# Editing an antibody against arsenate reductase

The target is arsenate reductase (glutaredoxin) from Bacteroidota.

Target sequence: MAVKLYHNTRCSKSRDVCTILEKKKVKTEVIEYLKTPLTQKELKDLLKMLNMKASELVRKGEPLFKEKYQGKKLTEVQWIKALIENPILIERPIIVKDDKAIIGRPPEKVIEFLKK

Starting antibody Fv, numbered sequentially along each chain: VH: QVQLVQSGAEVKKPGSSVKVSCKASGGSISRHPISWVRQAPGQGLEWMGWILQKLDLPNYAQKFQGRVIITADESSNTAYMELNSLKSEDTAVYYCAKILSDSGSKSLFNSGIGMDIWGQGTMVTVSS VL: DIVLTQTPLSLPVSLGDQASISCRSSQSLLDDDGDSFLHWYLQKPGQSPKLLIYKASNRASGVPDRFSGSGSGTDFTLKISRVEAEDLGVYFCSQSWDPLNITFGAGTKLELK

Modelled complex:
């Protein structure tokens, strides 16, 4: 399986990416990361493929972020732990192909990503 | 403001095809999904499909899969709906509509919001 | 298919009345961002449908403030605070939560008593 989709069905942009992948007939492994949490290794691999720091993957609009993390300075290690423990904080959707990854925002980015 | 102007009314025989045009002015159709909706006389609204031309992404309602072709031509700023193998039950007014741009989104793919600009409708009558 | 059930199917009113139209969805239309993907349209006799309310409660451009939408998830209401003659026609709810299968309610005819 060459394409993985880290998916949240309650997120319209995640559903839109899923629609694009289906219409383009792309073989896709769907990972519902809110039900099957990411391991620390898996998250670190994603961050490397995204070329992102953990702090950049955080959804700052979440109530949980505002309650527990607003205004705090965390290290990279601390952010990785926070995202593992609170997967709702992870920006979505994430699409992985051939050791590369993108955030599917806007959803149409996945089309150019598939051509690489 | 975008305006959508459709081609004129048509009378067709059963078994034939119809192609309705939807020309936009005041903005480009390639950056917004263009939806097609029909309404049989005295009946409700029935979604047929949409296209987002910039992404070459047509979607068709299951009922019309295999009979409908939805396309768009960026150079003429015109969307088209072709319905094949016409039956008397296909007698309806056919509308094109632009899906509303979400002001908080930079996405070209706006499938999740309503249709804010509608064409005037094209009456298609299928009779022998 | 996501089925939208509108009630009533016919709503006789006098001008100046408040009117209320219900739309119930067979499944939740709620998104994580708190939006419900439910929209309201008015079709006046002989005209194209006109968008009134999108995402449950947002008035479309040019829609008078006597129109309001409310509800979330599965139960939605369109209210008209003071019915005017130009408000007569058929009201449809529609969902776009499923981008592969947009559906409409059967319609509610707002008409004079």
């Amino acid at each position: 399986m060459a394409v993985k989709l880290y998916h949240n069905t309650r997120c319209s942009k995640s559903r839109d990416v899923c629609t694009i992948l289906e219409k383009k007939k792309v073989k896709t492994e769907v990972i519902e990361y809110l039900k099957t949490p990411l391991t620390q290794k898996e998250l670190k691999d994603l961050l490397k493929m995204l070329n992102m720091k953990a702090s950049e993957l955080v959804r700052k609009g979440e109530p949980l972020f505002k309650e527990k993390y607003q205004g705090k300075k965390l290290t990279e290690v601390q952010w990785i732990k926070a995202l593992i423990e609170n997967p709702i904080l992870i920006e979505r959707p994430i699409i992985v192909k051939d050791d590369k990854a993108i955030i599917g925002r806007p959803p149409e980015k996945v089309i150019e990503f598939l051509k690489k | 403001q975008v305006q959508l102007v459709q081609s004129g009314a048509e009378v067709k025989k059963p078994g034939s095809s119809v192609k309705v045009s939807c020309k936009a002015s005041g903005g480009s159709i390639s950056r917004h999904p263009i939806s097609w909706v029909r309404q049989a006389p005295g009946q409700g609204l029935e979604w047929m499909g949409w296209i987002l031309q910039k992404l070459d992404l047509p979607n068709y309602a299951q009922k019309f899969q295999g009979r409908v072709i939805i396309t768009a031509d960026e150079s003429s700023n015109t969307a088209y709906m072709e319905l094949n193998s016409l039956k008397s039950e296909d007698t309806a007014v056919y509308y094109c509509a632009k899906i509303l741009s979400d002001s908080g989104s930079k996405s070209l793919f706006n499938s999740g919001i309503g249709m804010d600009i509608w064409g005037q409708g094209t009456m298609v009558t299928v009779s022998s | 298919d996501i089925v939208l059930t509108q009630t009533p199917l016919s709503l006789p009113v006098s001008l100046g009345d408040q009117a209320s139209i219900s739309c119930r969805s067979s499944q939740s239309l709620l998104d994580d961002d708190g939006d419900s993907f439910l929209h309201w349209y008015l079709q006046k006799p002989g005209q194209s449908p006109k968008l009134l309310i999108y995402k449950a409660s947002n008035r479309a451009s040019g829609v008078p403030d006597r129109f309001s939408g409310s509800g979330s998830g599965t139960d939605f209401t369109l209210k008209i605070s003071r019915v005017e003659a130009e408000d007569l026609g058929v009201y449809f709810c529609s969902q776009s939560w499923d981008p592969l299968n947009i559906t409409f309610g059967a319609g509610t005819k707002l008409e004079l008593k």

All structures and binding outcomes here are computed, not measured.

## Heavy D56Q + light D32Q

Heavy D56, in CDR-H2, grazes target K24. Light D32, in CDR-L1, hydrogen-bonds with target N8 and R10 and forms a salt bridge with R92. Should this be considered a gain-of-binding variant?

Prediction: No, it loses binding. The model cannot place it reliably. Removing acids beside basic residues may be costly, though neither edit is isolated.

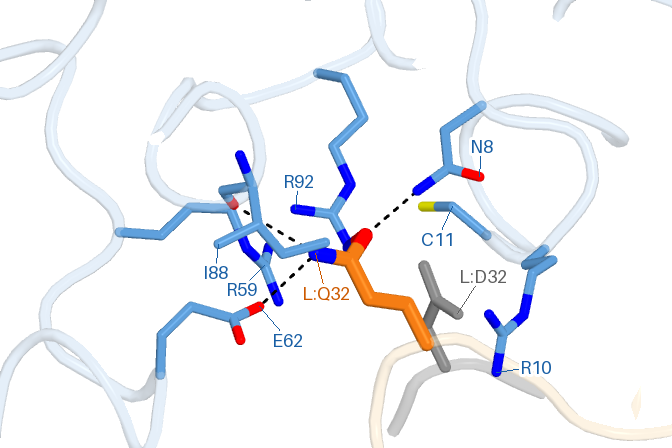
Light D32Q near target N8, R10 and R92, with the old side chain gray, the new one orange and target residues blue. The close-ups each come from a single predicted structure, whose polar contacts are dashed; the text goes by what most predictions agree on, which may be fewer bonds.

## Heavy N59F + light D32E

Heavy N59, in CDR-H2, hydrogen-bonds with target K23, while light D32 engages target N8, R10 and R92. How does this variant bind compared with the baseline, still the starting design?

Prediction: About equally well, so the baseline stays. Heavy F59 trades the hydrogen bond for packing against target T19 and K23. Light E32 keeps the old contacts and adds a salt bridge to target R59, but approaches acidic E62. Gains and costs may cancel.

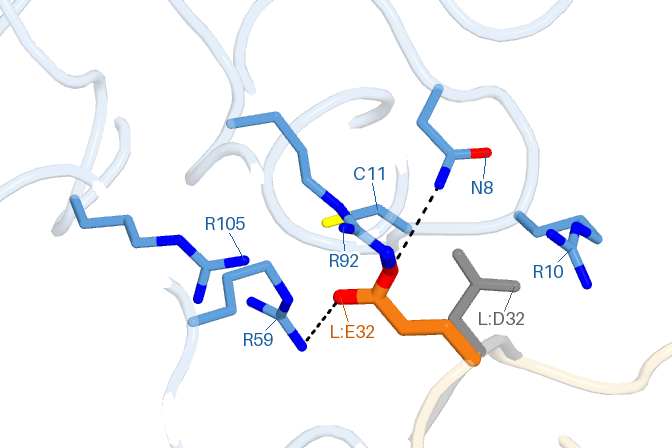
Light D32E among target N8, R10, R59 and R92.

## Light D33E + F37Y

In CDR-L1, light D33 pairs with target R59, and light F37 rests against target S12. Are these edits likely to strengthen binding?

Prediction: No, they probably weaken it. No dependable pose emerges. Both edits are conservative, so this patch may have little room for a longer acid or an added hydroxyl.

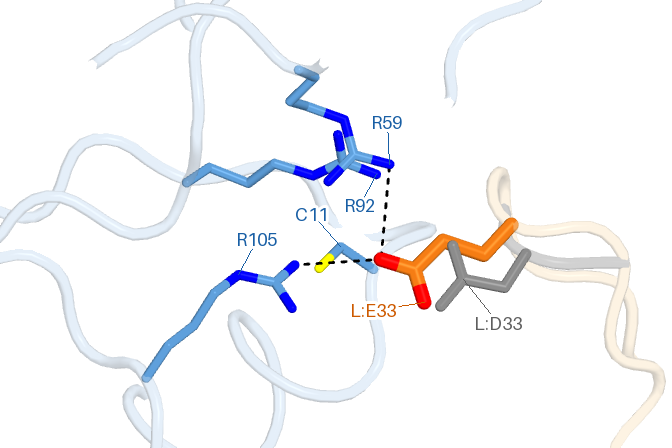
Light D33E near target R59, R92 and R105.

## Light D32E + L100Y

Light D32 bridges to target R92, and light L100, in CDR-L3, lies against T19 on a target helix. Will the target be bound less tightly after these edits?

Prediction: Yes, less tightly, with the binding pose uncertain. Light D32E was tolerated alongside a different edit, so suspicion falls on the bulky tyrosine, without proof.

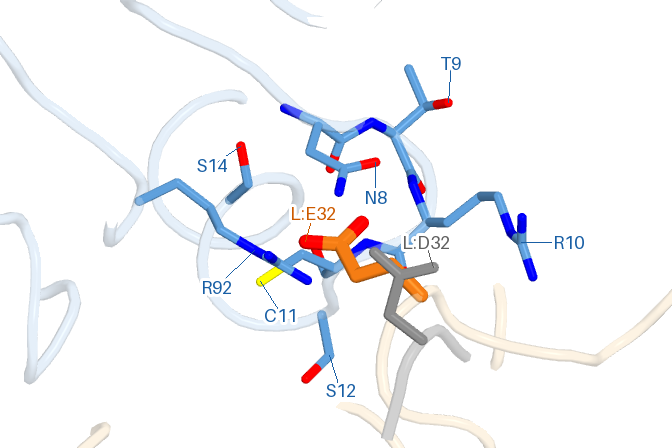
Light D32E, overlaid on the earlier pose, near target N8, R10 and R92.

## Heavy L55G + S107A

Heavy L55, in CDR-H2, contacts target E108 and I111. Heavy S107, in CDR-H3, hydrogen-bonds with the same E108. What is the consequence for binding?

Prediction: Decline. The variant has no trustworthy placement. Losing a nonpolar side chain and a hydroxyl together plausibly loosens the hold on this target helix.

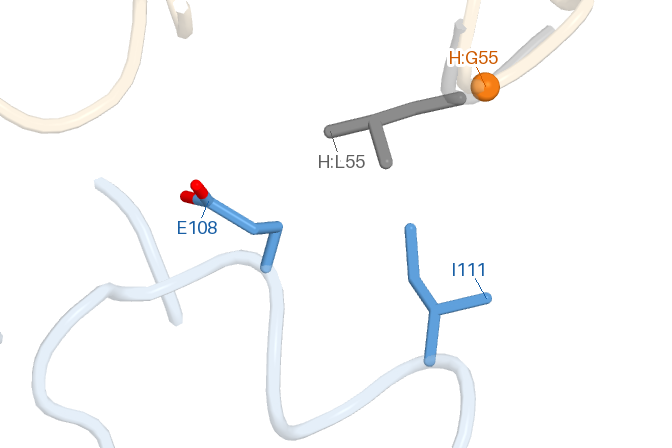
Heavy L55G, overlaid on the earlier pose, beside target E108 and I111.

## Light D33L

Light D33 forms a salt bridge with R59 in a target loop. Should the leucine version be considered a gain-of-binding variant?

Prediction: No, it loses binding, and its position on the target is unclear. Leucine cannot pair with arginine's charge. Since glutamate also appeared in a weaker variant, aspartate's length may matter as well as its charge.

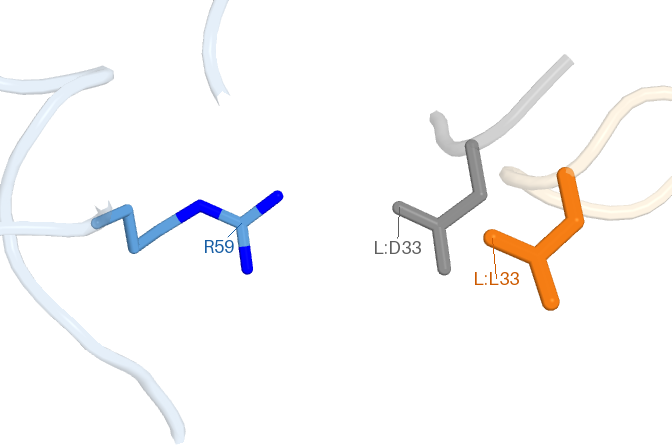
Light D33L beside target R59.

## Light D32K

Light D32 sits against target R10, hydrogen-bonds with N8 and pairs with R92. How does the lysine variant bind compared with the baseline?

Prediction: More weakly. No reliable complex is modelled. A positive charge among target arginines is probably repelled, consistent with the acid glutamate being tolerated once here.

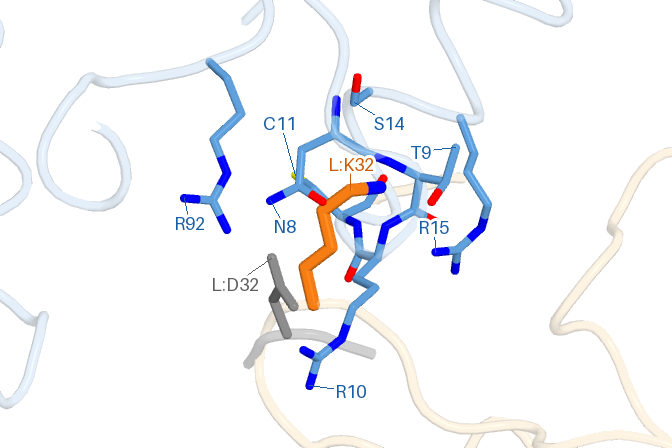
Light D32K, overlaid on the earlier pose, near target N8, R10 and R92.

## Heavy K106E

Heavy K106, in CDR-H3, has only a glancing contact with target E108. Is this edit likely to strengthen binding?

Prediction: Yes, likely, and it becomes the baseline. Heavy E106 touches target P106, and heavy F109 gains contact with target T19. No new salt bridge appears, but an acid may suit the nearby target K13 and R105 better than lysine does.

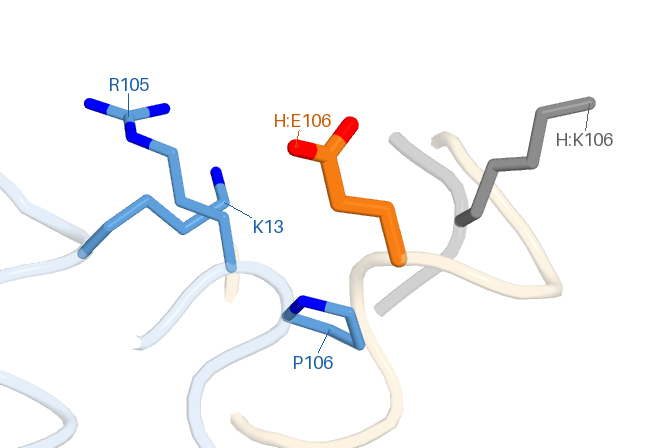
Heavy K106E near target K13, R105 and P106.

## Light W97F + L100Q

In CDR-L3, light W97 packs against target R15 and hydrogen-bonds to it through the backbone. Light L100 contacts target T19. Will the target be bound less tightly after these edits?

Prediction: No, more tightly, and both edits join the baseline. Light F97 keeps target R15 and also reaches R10. Light Q100 hydrogen-bonds with target T19 and E22 and touches K23. Elsewhere, light S28 gains hydrogen bonds to target R10, while light D33 loses a salt bridge to target R92. A neutral amide seems well matched to this polar helix face, although the edits share the credit.

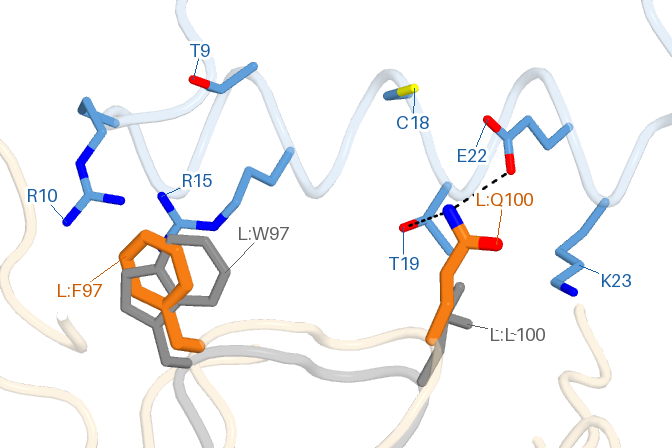
Light W97F and L100Q with target R10, R15, T19, E22 and K23.

## Heavy L55D + N59D + light Q100E

Heavy L55 contacts target E108 and I111 and makes a backbone hydrogen bond to K24. Heavy N59 hydrogen-bonds with target K23, and light Q100 with target T19 and E22. What happens to binding?

Prediction: Decline, and a large one. The baseline stays. Heavy D59 gains a salt bridge to target K23, but heavy D55 loses leucine's contacts and only brushes target K25. Light E100 keeps target T19 while facing the like charge of E22. Lost packing and repulsion probably outweigh the new ion pair.

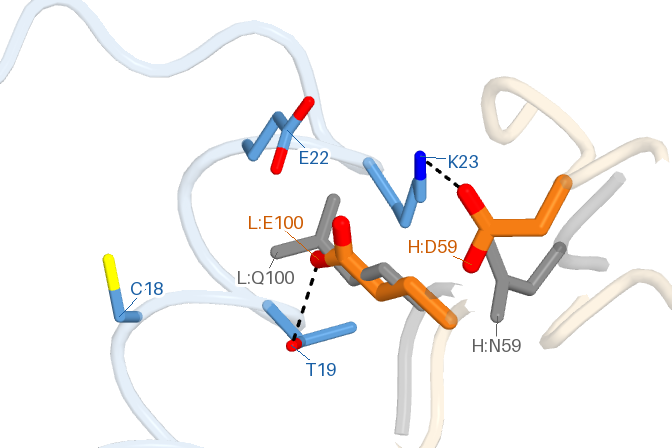
Light Q100E and heavy N59D near target T19, E22 and K23.

## Heavy P33L + S101R

Neither heavy P33, in CDR-H1, nor heavy S101, in CDR-H3, touches the target consistently. Should this be considered a gain-of-binding variant?

Prediction: Yes, it gains binding, and both edits are kept. The new residues make no steady target contact either, though light Q100 gains a hydrogen bond to target K23. An indirect effect on loop shape is possible.

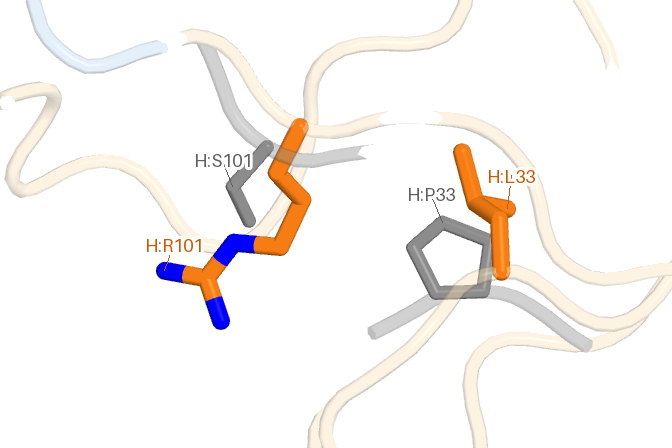
Heavy P33L and S101R, with no target residue close enough to draw.

## Heavy Q53S + P58V + I99T

Heavy Q53, in CDR-H2, and heavy I99, in CDR-H3, lack lasting target contacts. Heavy P58, in CDR-H2, skims target K23. How does this variant bind compared with the baseline?

Prediction: More tightly, so all three edits carry forward. Heavy V58 still only skims target K23, the other two make no steady contact, and light Q100 loses its hydrogen bond to K23. The contacts do not explain the gain.

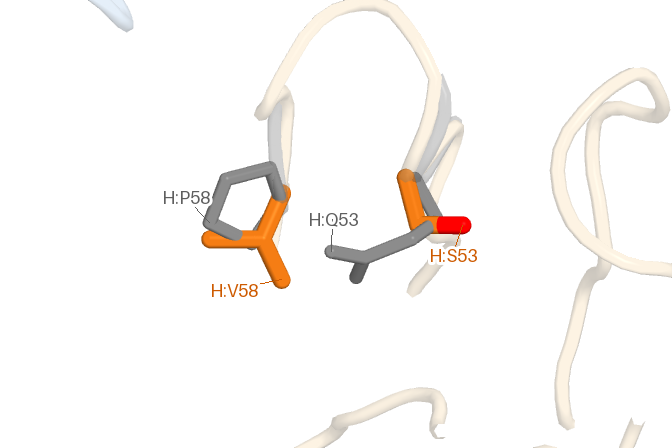
Heavy P58V and Q53S, with no target residue near enough to show.

## Heavy F109Y + light S28Y + L30W

Heavy F109, in CDR-H3, lies against target D16, T19 and I20. In CDR-L1, light S28 hydrogen-bonds with target R10, as does light L30 through a backbone bond. Are these edits likely to strengthen binding?

Prediction: No, they probably weaken it, leaving the baseline unchanged. Heavy Y109 loses target T19, and light Y28 gives up its hydrogen bond, while light W30 keeps the backbone bond. Light D31 also loses packing against target S12. The larger side chains may disturb a close fit.

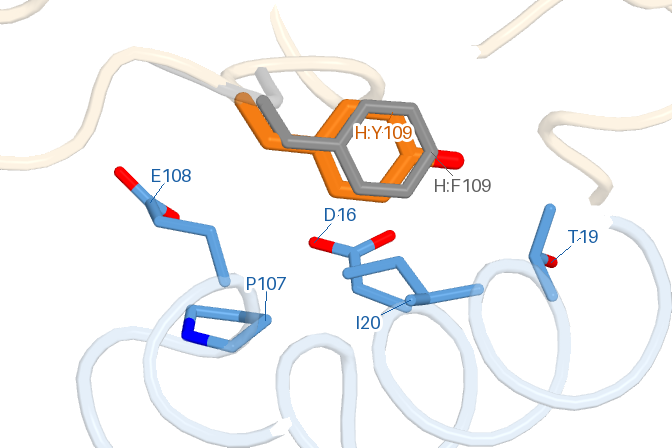
Heavy F109Y beside target D16, T19 and I20.

## Heavy L55Y + F109H + light L29Q

Heavy L55 contacts target K24, E108 and I111, and heavy F109 covers target D16, T19 and I20. Light L29, in CDR-L1, grazes target R10. Will the target be bound less tightly after these edits?

Prediction: Yes, less tightly, so none is kept. Heavy Y55 preserves leucine's contacts, but heavy H109 leaves its patch for target P107, and light Q29 has no steady contact. Target R92 swaps its salt bridge from light D32 to D33. Losing the phenyl ring's packing is a plausible cause, though it is not isolated.

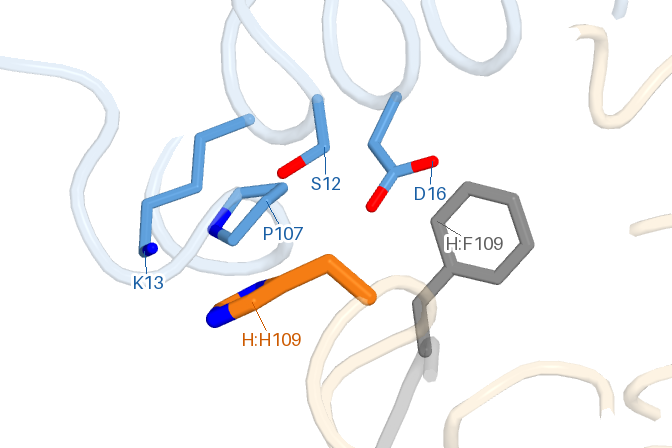
Heavy F109H near target D16 and P107, with the old binder overlaid on the new pose.

## Heavy D56W + S111R

Heavy D56 makes a backbone hydrogen bond to target K24. Heavy S111, in CDR-H3, hydrogen-bonds with target D16. What is the consequence for binding?

Prediction: Decline. The baseline stays. Heavy W56 loses the backbone bond. Heavy R111 forms a salt bridge with target D16 but approaches positive R15, and light Q100 loses its hydrogen bond to target T19. Repulsion and added bulk may outweigh the new pairing.

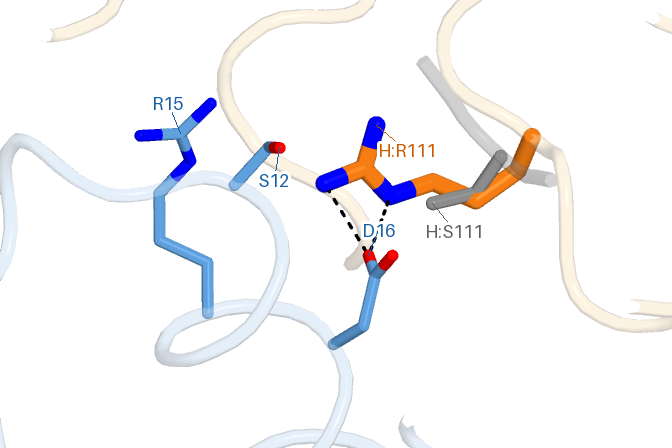
Heavy S111R near target S12, R15 and D16.

## The resulting design

The best design carries heavy P33L + Q53S + P58V + I99T + S101R + K106E and light W97F + L100Q. It is predicted to bind far better than the start, with a confidently modelled interface.

Final sequence: VH: QVQLVQSGAEVKKPGSSVKVSCKASGGSISRHLISWVRQAPGQGLEWMGWILSKLDLVNYAQKFQGRVIITADESSNTAYMELNSLKSEDTAVYYCAKTLRDSGSESLFNSGIGMDIWGQGTMVTVSS VL: DIVLTQTPLSLPVSLGDQASISCRSSQSLLDDDGDSFLHWYLQKPGQSPKLLIYKASNRASGVPDRFSGSGSGTDFTLKISRVEAEDLGVYFCSQSFDPQNITFGAGTKLELK

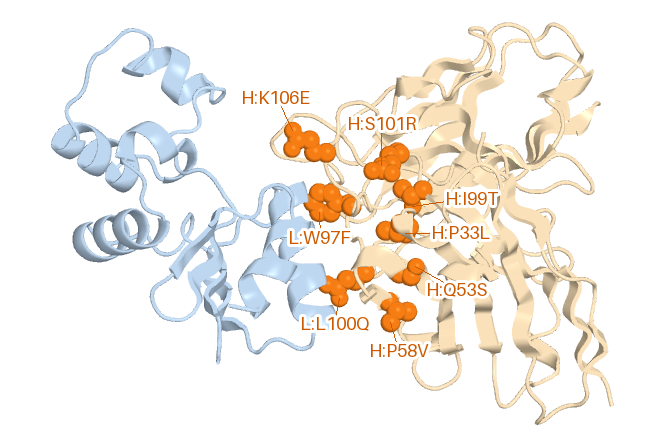
The whole final complex, with the target pale blue, the binder pale orange and side chains that differ from the start as orange spheres.

## What this target wants

The predictions favor acids at light 31–33, facing target R15, R92 and R59, with aspartate the best-supported choice. They also favor a small hydrogen-bonding residue at light 28 for target R10 and phenylalanine at light 37 for target S12.

Along the target helix from R15 to K24, the favored design uses phenylalanine at light 97 and heavy 109, leucine at heavy 57, neutral amides at light 100 and heavy 59, and serine at heavy 111. Around target E108 and I111, it uses leucine at heavy 55 and serine at heavy 107. Glutamate is preferred to lysine at heavy 106, even without a steady contact in the final model.

The predictions argue against removing or reversing the CDR-L1 charges and, less firmly because those edits came in groups, against adding bulk at close contacts or placing like charges beside target R15 and E22. A new salt bridge does not guarantee a predicted gain, and edits away from the interface can bring one.